# Mutating a nanobody against a bacterial inorganic diphosphatase

The target was a bacterial inorganic diphosphatase.

Target sequence: MVSMFTKAIDFLGKTVSVHIDRPLHTKHPKHGWVYELNYGFVPHTKSPDREELDVYVIGVNKPVEKFAGVCVTIIHRTNDDDNKLIVVSEDQKEYY

Starting nanobody, numbered sequentially rather than by an antibody scheme: QVQLVETGGGLVQAGGSLRLSCAASGNIFSENDMGWFRQAPGKQRELVAAILQIDTANYADSVKGRFTISRDNTKGSVYLQMNSLKPEDTAVYYCAAGRITRLKYIFDYWGRGTQVTVSS

Backbone model:
């Protein structure tokens, strides 16, 4: 292993456990932004920005605090290494 | 250098409509969350609407139901449809590109702004 940082691509197609710290419909306490999806991270990961690897959970129409699903794609920024996983439930993976 | 260019501002009567457009160059459009901010004289700049890379839209409470953000991936453009305009919507409107994270939002790219004036 030549890198100390988590690589988002290593999760593609795999089941991922996600901690949701911005549940659907909650408001950010400082900025007032309302999260219109369940937004979380993969515990015990480390991105180059020193934060955990971010995850959007799609297709879950209620707020949740933990989720396990399949990573179906990765949102990439070329110059930032601030990738995000898109995670869906196992029975919805064929839609993505 | 990457640029965001706003068009569509102007003077409009209260109750009227305007459509703002923002053209983004390079990879900015495809790699970022996009947003519209506004700043009225003497006030702090505020986020009006944002659209994530995954096309999920969000709005400030003051504009919900009146404004709609959208993007056209073919043209590399972001739009703000503003209906039922009120004098308090008068501001300079800025297009911005960046990211909205779990912890904060960071907008790295900004347009020069377009003036919207709503008369009573």

All structures and binding effects described here were inferred by computation, and none was observed in an experiment.

1. The first trial made the mutations D33W+T101V. The nanobody's D33, in CDR1, only grazed target Y56, while T101, in CDR3, hydrogen-bonded through its backbone to target Y35. The pair was predicted to destabilize the complex, and the starting design remained the baseline. The variant could not be placed reliably on the target, so there were no new contacts to interpret. The much bulkier tryptophan may have been hard to accommodate, but either mutation could have been responsible.

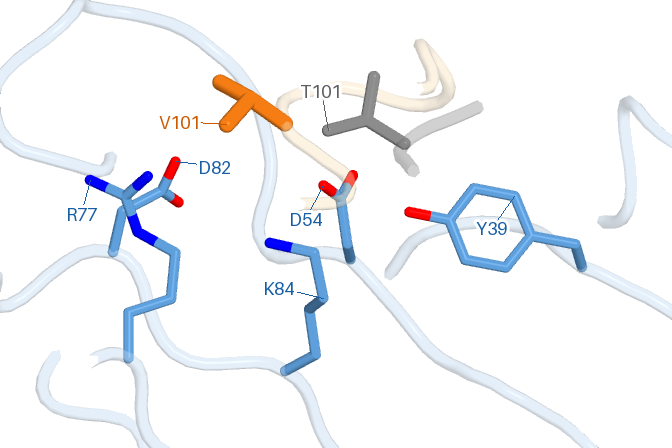
T101V near target Y39, D54, R77, D82 and K84, with the old side chain in gray, the new one in orange and target residues in blue. Throughout, dashed lines are the polar contacts of just the one model drawn; the discussion ignores those that don't recur across predictions.

2. In Q53W+K104E, the CDR2 glutamine had rested against target I75, and the CDR3 lysine had made only faint contact with target H31. This variant came out behind in the prediction and was dropped. Its position on the target was also uncertain, leaving no way to separate the effect of the added bulk from that of the charge reversal.

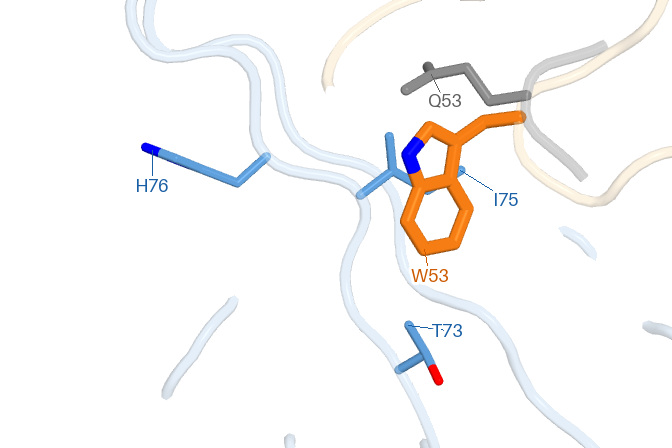
Q53W with target T73, I75 and H76.

3. I100E+K104E placed two acidic residues in CDR3. I100 had leaned on target W33 and hydrogen-bonded through its backbone to target Y39, while K104 brushed target H31. Together they were predicted to stabilize the complex, and the variant became the baseline. E100 hydrogen-bonded to target H28 and Y56, lay against Y35 and Y39, and made backbone hydrogen bonds to Y39 and K84. E104 formed a salt bridge with target K30. Both changes made chemical sense: a carboxylate can accept hydrogen bonds that isoleucine cannot, and a nearby lysine attracts glutamate while repelling another lysine. These gains apparently outweighed losses that included the salt bridge from nanobody D61 to target K27, though neither mutation could be credited alone.

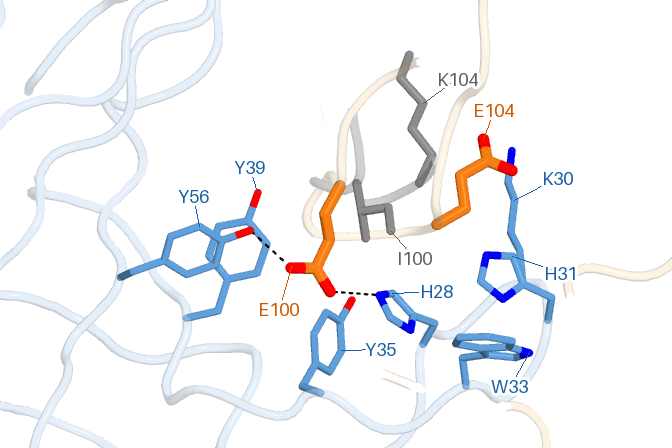
I100E+K104E among target H28, K30, H31, W33, Y35, Y39 and Y56.

4. L103W enlarged a CDR3 residue that, in the new baseline, only skimmed target R22, H28, P29, K30 and Y35. The prediction put the tryptophan ahead, and it was carried forward. W103 settled against target P29, and its backbone hydrogen-bonded to target Y35. Flat aromatic rings often sit well against proline, so the larger side chain probably turned a loose fit into a defined contact.

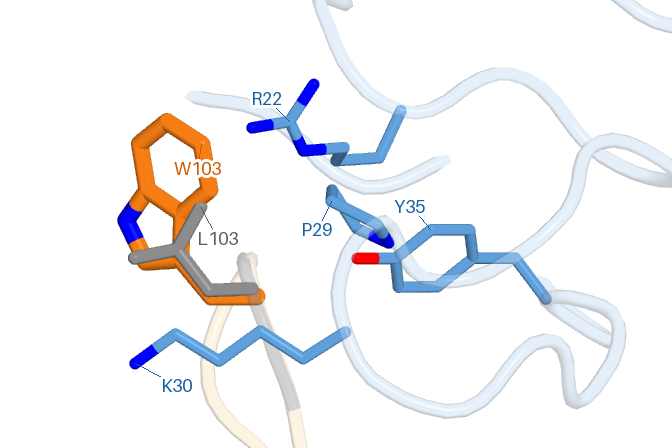
L103W with target R22, P29, K30 and Y35.

5. N58S+Y59I changed neighboring CDR2 residues. N58 had contacted target W33 and E36 and hydrogen-bonded to the backbone of target V34, whereas Y59 hardly reached target W33. The combination was predicted to destabilize the complex and was set aside. S58 still met W33 but lost E36 and the hydrogen bond, and I59 remained marginal. The missing hydrogen bond was a plausible cause, although the paired change could not establish that.

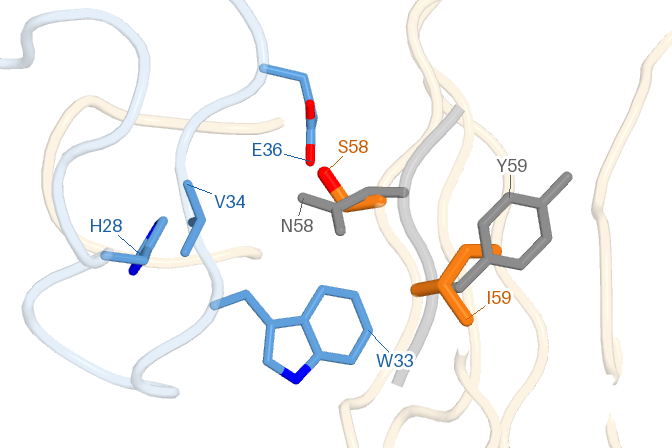
N58S+Y59I beside target H28, W33, V34 and E36.

6. N58S was next made alone, replacing the amide that lay against target W33 and E36 and bonded to the V34 backbone. It came out behind the baseline in the prediction. The serine retained only a glancing contact with E36. Although serine is polar, it was probably too short to reach the backbone and cover the neighboring side chains as asparagine had.

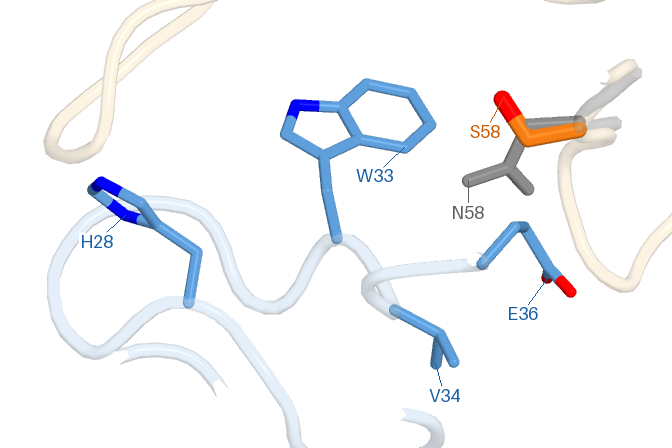
N58S with target H28, W33, V34 and E36.

7. E100I+W103P restored the original isoleucine and put proline into CDR3. E100 had hydrogen-bonded to target H28 and Y56, and W103 had covered target P29. A large destabilization of the complex was predicted, so the baseline stood. I100 kept only its backbone hydrogen bond to target Y39, while P103 made a backbone hydrogen bond to H28 but lost P29 and Y35. Between them, nanobody R102 lost its salt bridge to target E51. Removing both the polar network and the aromatic contact likely did the damage, and proline's restricted backbone may have added to it.

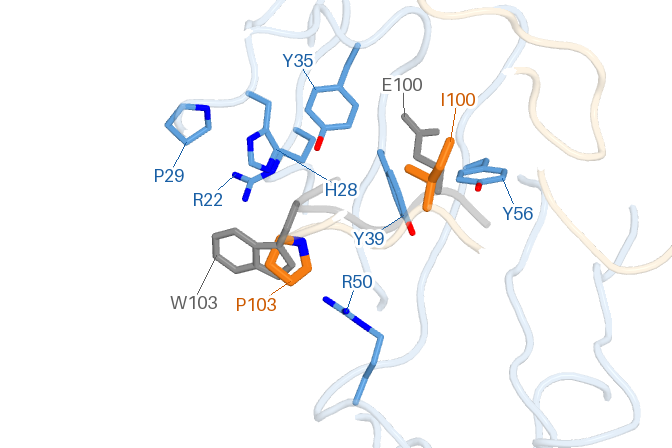
E100I+W103P among target R22, H28, P29, Y35, Y39, R50 and Y56.

8. T56I+Y59I introduced two isoleucines into CDR2, where T56 had sat against target E36 and Y59 had grazed target W33. In the prediction this pair fell behind, and it was not kept. I56 reached target L37 as well as E36, a reasonable hydrophobic match, while I59 still did little at the interface. However, nanobody I54 lost its own contact with L37. The trial did not reveal which mutation carried the cost.

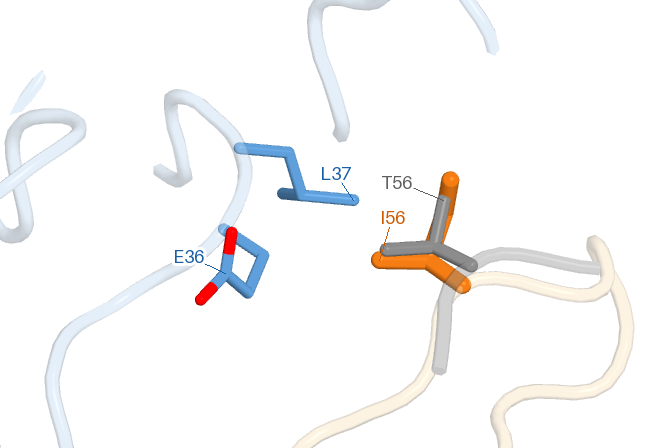
T56I next to target E36 and L37.

9. Y59D exchanged the CDR2 tyrosine, with its faint contact to target W33, for a small charged residue. The mutation was predicted to destabilize the complex and was discarded. D59 grazed W33 much as the tyrosine had, so the contacts did not explain the result.

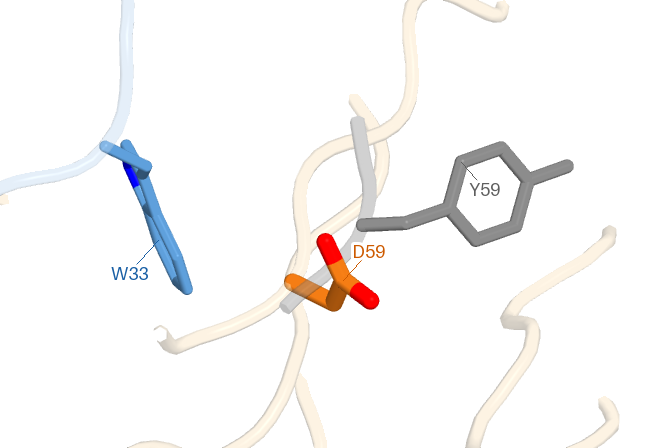
Y59D near target W33.

10. Y59I+W103L combined a change at that peripheral tyrosine with a return to the original leucine in CDR3, where W103 had rested on target P29 and bonded through its backbone to target Y35. The baseline stayed, as the variant came out behind in the prediction. I59 remained marginal, and L103 merely brushed target R22 and H28. Losing the P29 contact fitted the preference for tryptophan seen in trial 4, though Y59I may also have contributed.

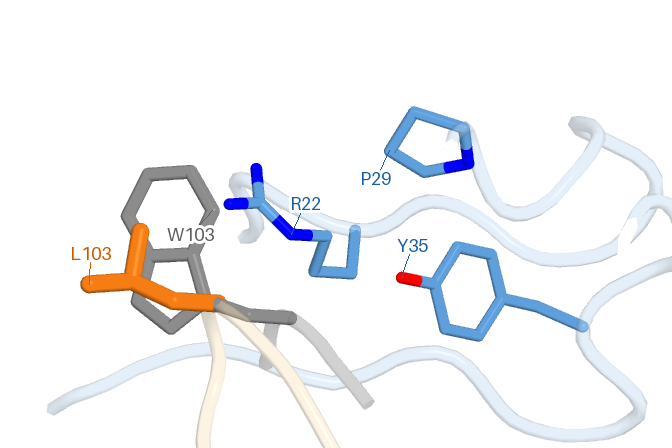
W103L with target R22, P29 and Y35.

11. Y59I was then tested by itself, again replacing the ring that skimmed target W33. It was predicted to destabilize the complex and was not adopted. I59 made no consistent contact with the target. Since both a charged and a hydrophobic replacement had fared worse, the tyrosine may have supported the nanobody's own structure, a role that interface contacts would not show. The result also meant that Y59I could have accounted for some of the loss in trials 5, 8 and 10.

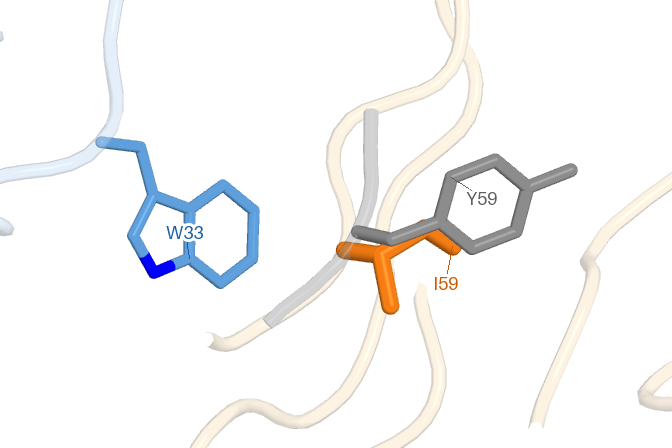
Y59I near target W33.

12. Q53W, alone this time, replaced the CDR2 glutamine lying against target I75. It came out far behind in the prediction, leaving the baseline unchanged. W53 spread over target T73, I75 and I86, but nanobody I54 lost contact with target Y56, and nanobody R102 lost a backbone hydrogen bond to target Y39. The ring may have shifted the surrounding loops in this background, though the contacts did not clearly account for so large a loss. Touching more of the target was not enough.

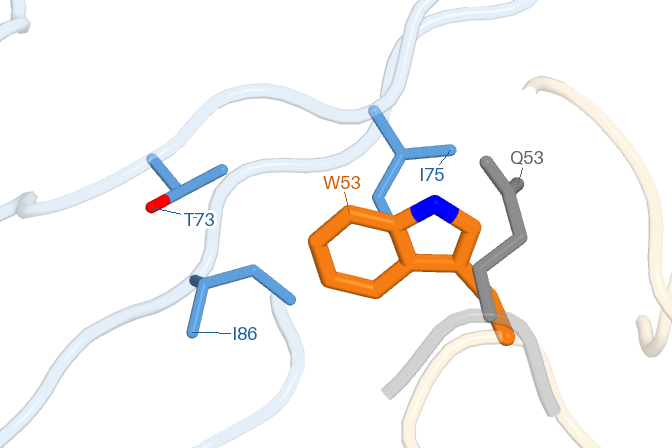
Q53W against target T73, I75 and I86.

13. E100D+W103R shortened the CDR3 acid that bonded to target H28 and Y56, and put a positive charge in place of the ring on target P29. These mutations were predicted to destabilize the complex greatly and were rejected. D100 hydrogen-bonded to target Y35 instead of H28 and Y56. R103 gained a salt bridge to target E51 but gave up P29, and nanobody R102 lost backbone hydrogen bonds to target Y35 and Y39. Aspartate probably lacked the reach of glutamate, and the new salt bridge apparently did not make up for the combined losses.

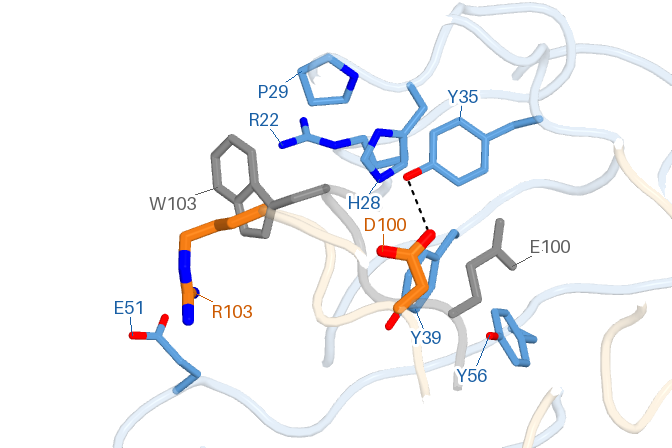
E100D+W103R among target R22, H28, P29, Y35, Y39, E51 and Y56.

14. G98N+Y105E altered CDR3 on either side of its central residues. G98 had made slight contact with target R77, and Y105 had lain against target W33. The prediction placed the variant far behind, and the baseline was retained. No dependable binding arrangement emerged. Glycine may have allowed a loop shape that asparagine hindered, or glutamate may have been a poor partner for the W33 ring, but neither idea was tested separately.

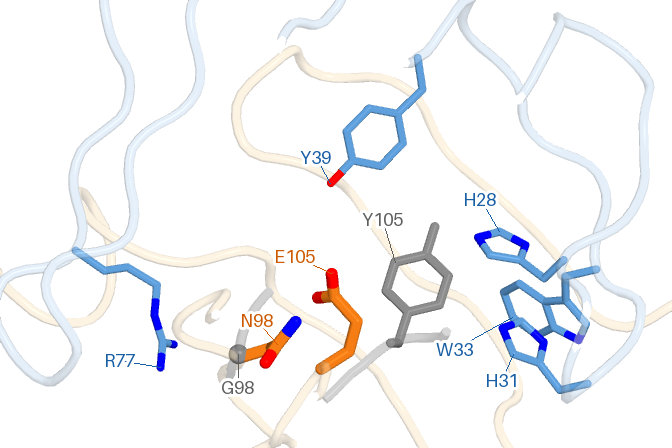
G98N+Y105E laid onto the baseline's pose, with target H28, H31, W33, Y39 and R77.

15. Q53R+W103P replaced the CDR2 residue touching target I75 and the CDR3 residue covering target P29. The pair was predicted to destabilize the complex severely and went no further. The variant's placement was too uncertain for its contacts to be read. Both variants carrying P103 had now fared very poorly, but each had a second mutation, and here a charged arginine beside the hydrophobic I75 was another possible cause.

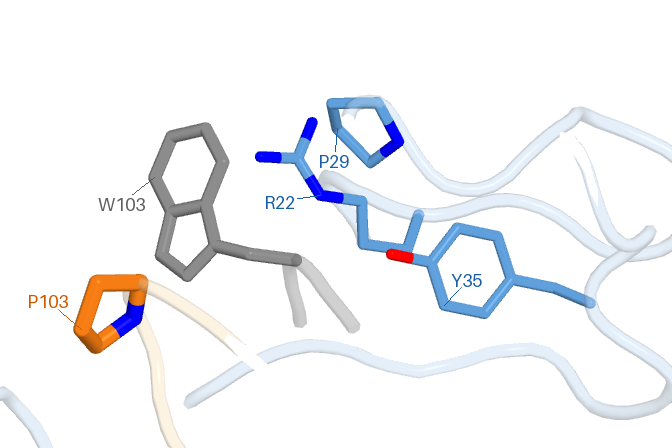
W103P laid onto the baseline's pose, with target R22, P29 and Y35.

16. L52P changed a CDR2 leucine that lightly touched target L37 and Y56. It came out far behind in the prediction and was dropped. P52 had no steady contact with the target, and the neighborhood rearranged: nanobody Q53 left target I75, while nanobody D55 moved against target E36 and L37. Proline restricts the backbone and lacks an amide hydrogen, so it probably distorted CDR2. A residue with little direct contact could still matter by positioning its neighbors.

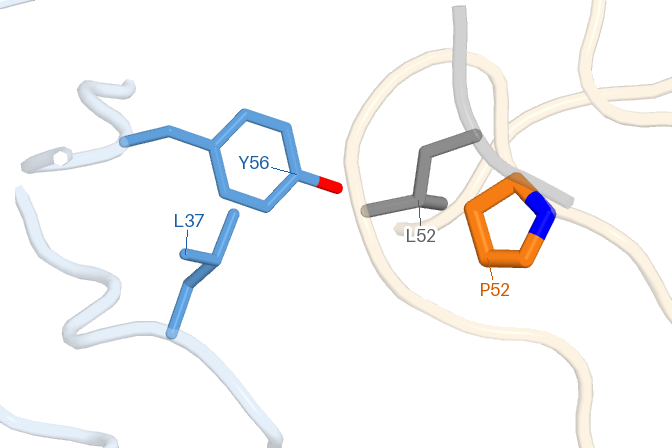
L52P near target L37 and Y56.

17. Q53W+T56I changed the CDR2 residues that rested against target I75 and E36, respectively. This combination was predicted to stabilize the complex and became the baseline. W53 covered target T73 and I75, no longer extending to I86, and I56 contacted target E36 and L37. In CDR3, nanobody T101 regained its backbone hydrogen bond to target Y35, and nanobody D108 gained a hydrogen bond to target N79. Since Q53W alone had fallen far behind, adding T56I made the difference, perhaps by bracing CDR2 on L37 so that the tryptophan sat more favorably. T56I was never tried alone, so whether it needed W53 remained open.

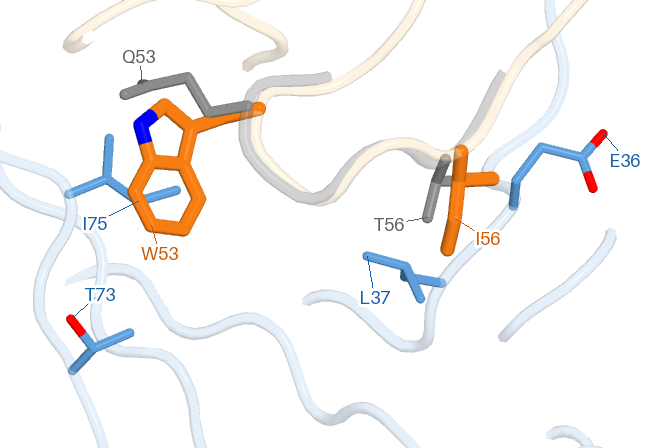
Q53W+T56I with target E36, L37, T73 and I75.

The best design carried Q53W+T56I+I100E+L103W+K104E. It came out far ahead of the starting nanobody in the prediction, and its interface was modelled with confidence.

Final sequence: QVQLVETGGGLVQAGGSLRLSCAASGNIFSENDMGWFRQAPGKQRELVAAILWIDIANYADSVKGRFTISRDNTKGSVYLQMNSLKPEDTAVYYCAAGRETRWEYIFDYWGRGTQVTVSS

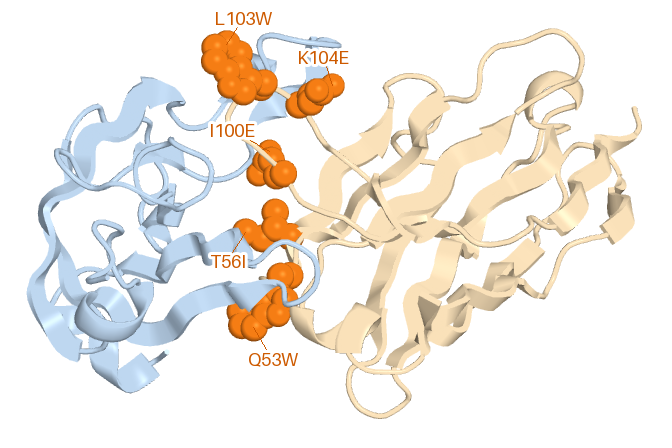
The whole final complex, with the target in pale blue, the nanobody in pale orange and the side chains that differ from the start as orange spheres.

For this target, the predictions favored a CDR3 that combined well-placed charges with aromatic rings. Position 100 did best with glutamate, long enough to hydrogen-bond to target H28 and Y56. Position 103 favored tryptophan against target P29, while glutamate at 104 paired with target K30 and tyrosine at 105 met target H28 and W33. Several residues that were never mutated also carried the modelled interface: R99 paired with target D80 and D82, R102 with target D21 and E51, and D108 with target R77, while E31 and N32 in CDR1 bonded to target T78 and R77.

In CDR2, the predictions favored tryptophan at 53 together with isoleucine at 56, covering target T73, I75, E36 and L37, and asparagine at 58 to reach the backbone of target V34. They argued against proline at 52, serine at 58, replacing Y59, and introducing W53 without I56. Variants that gave up E100 or W103, or changed G98 and Y105 together, were also disfavored.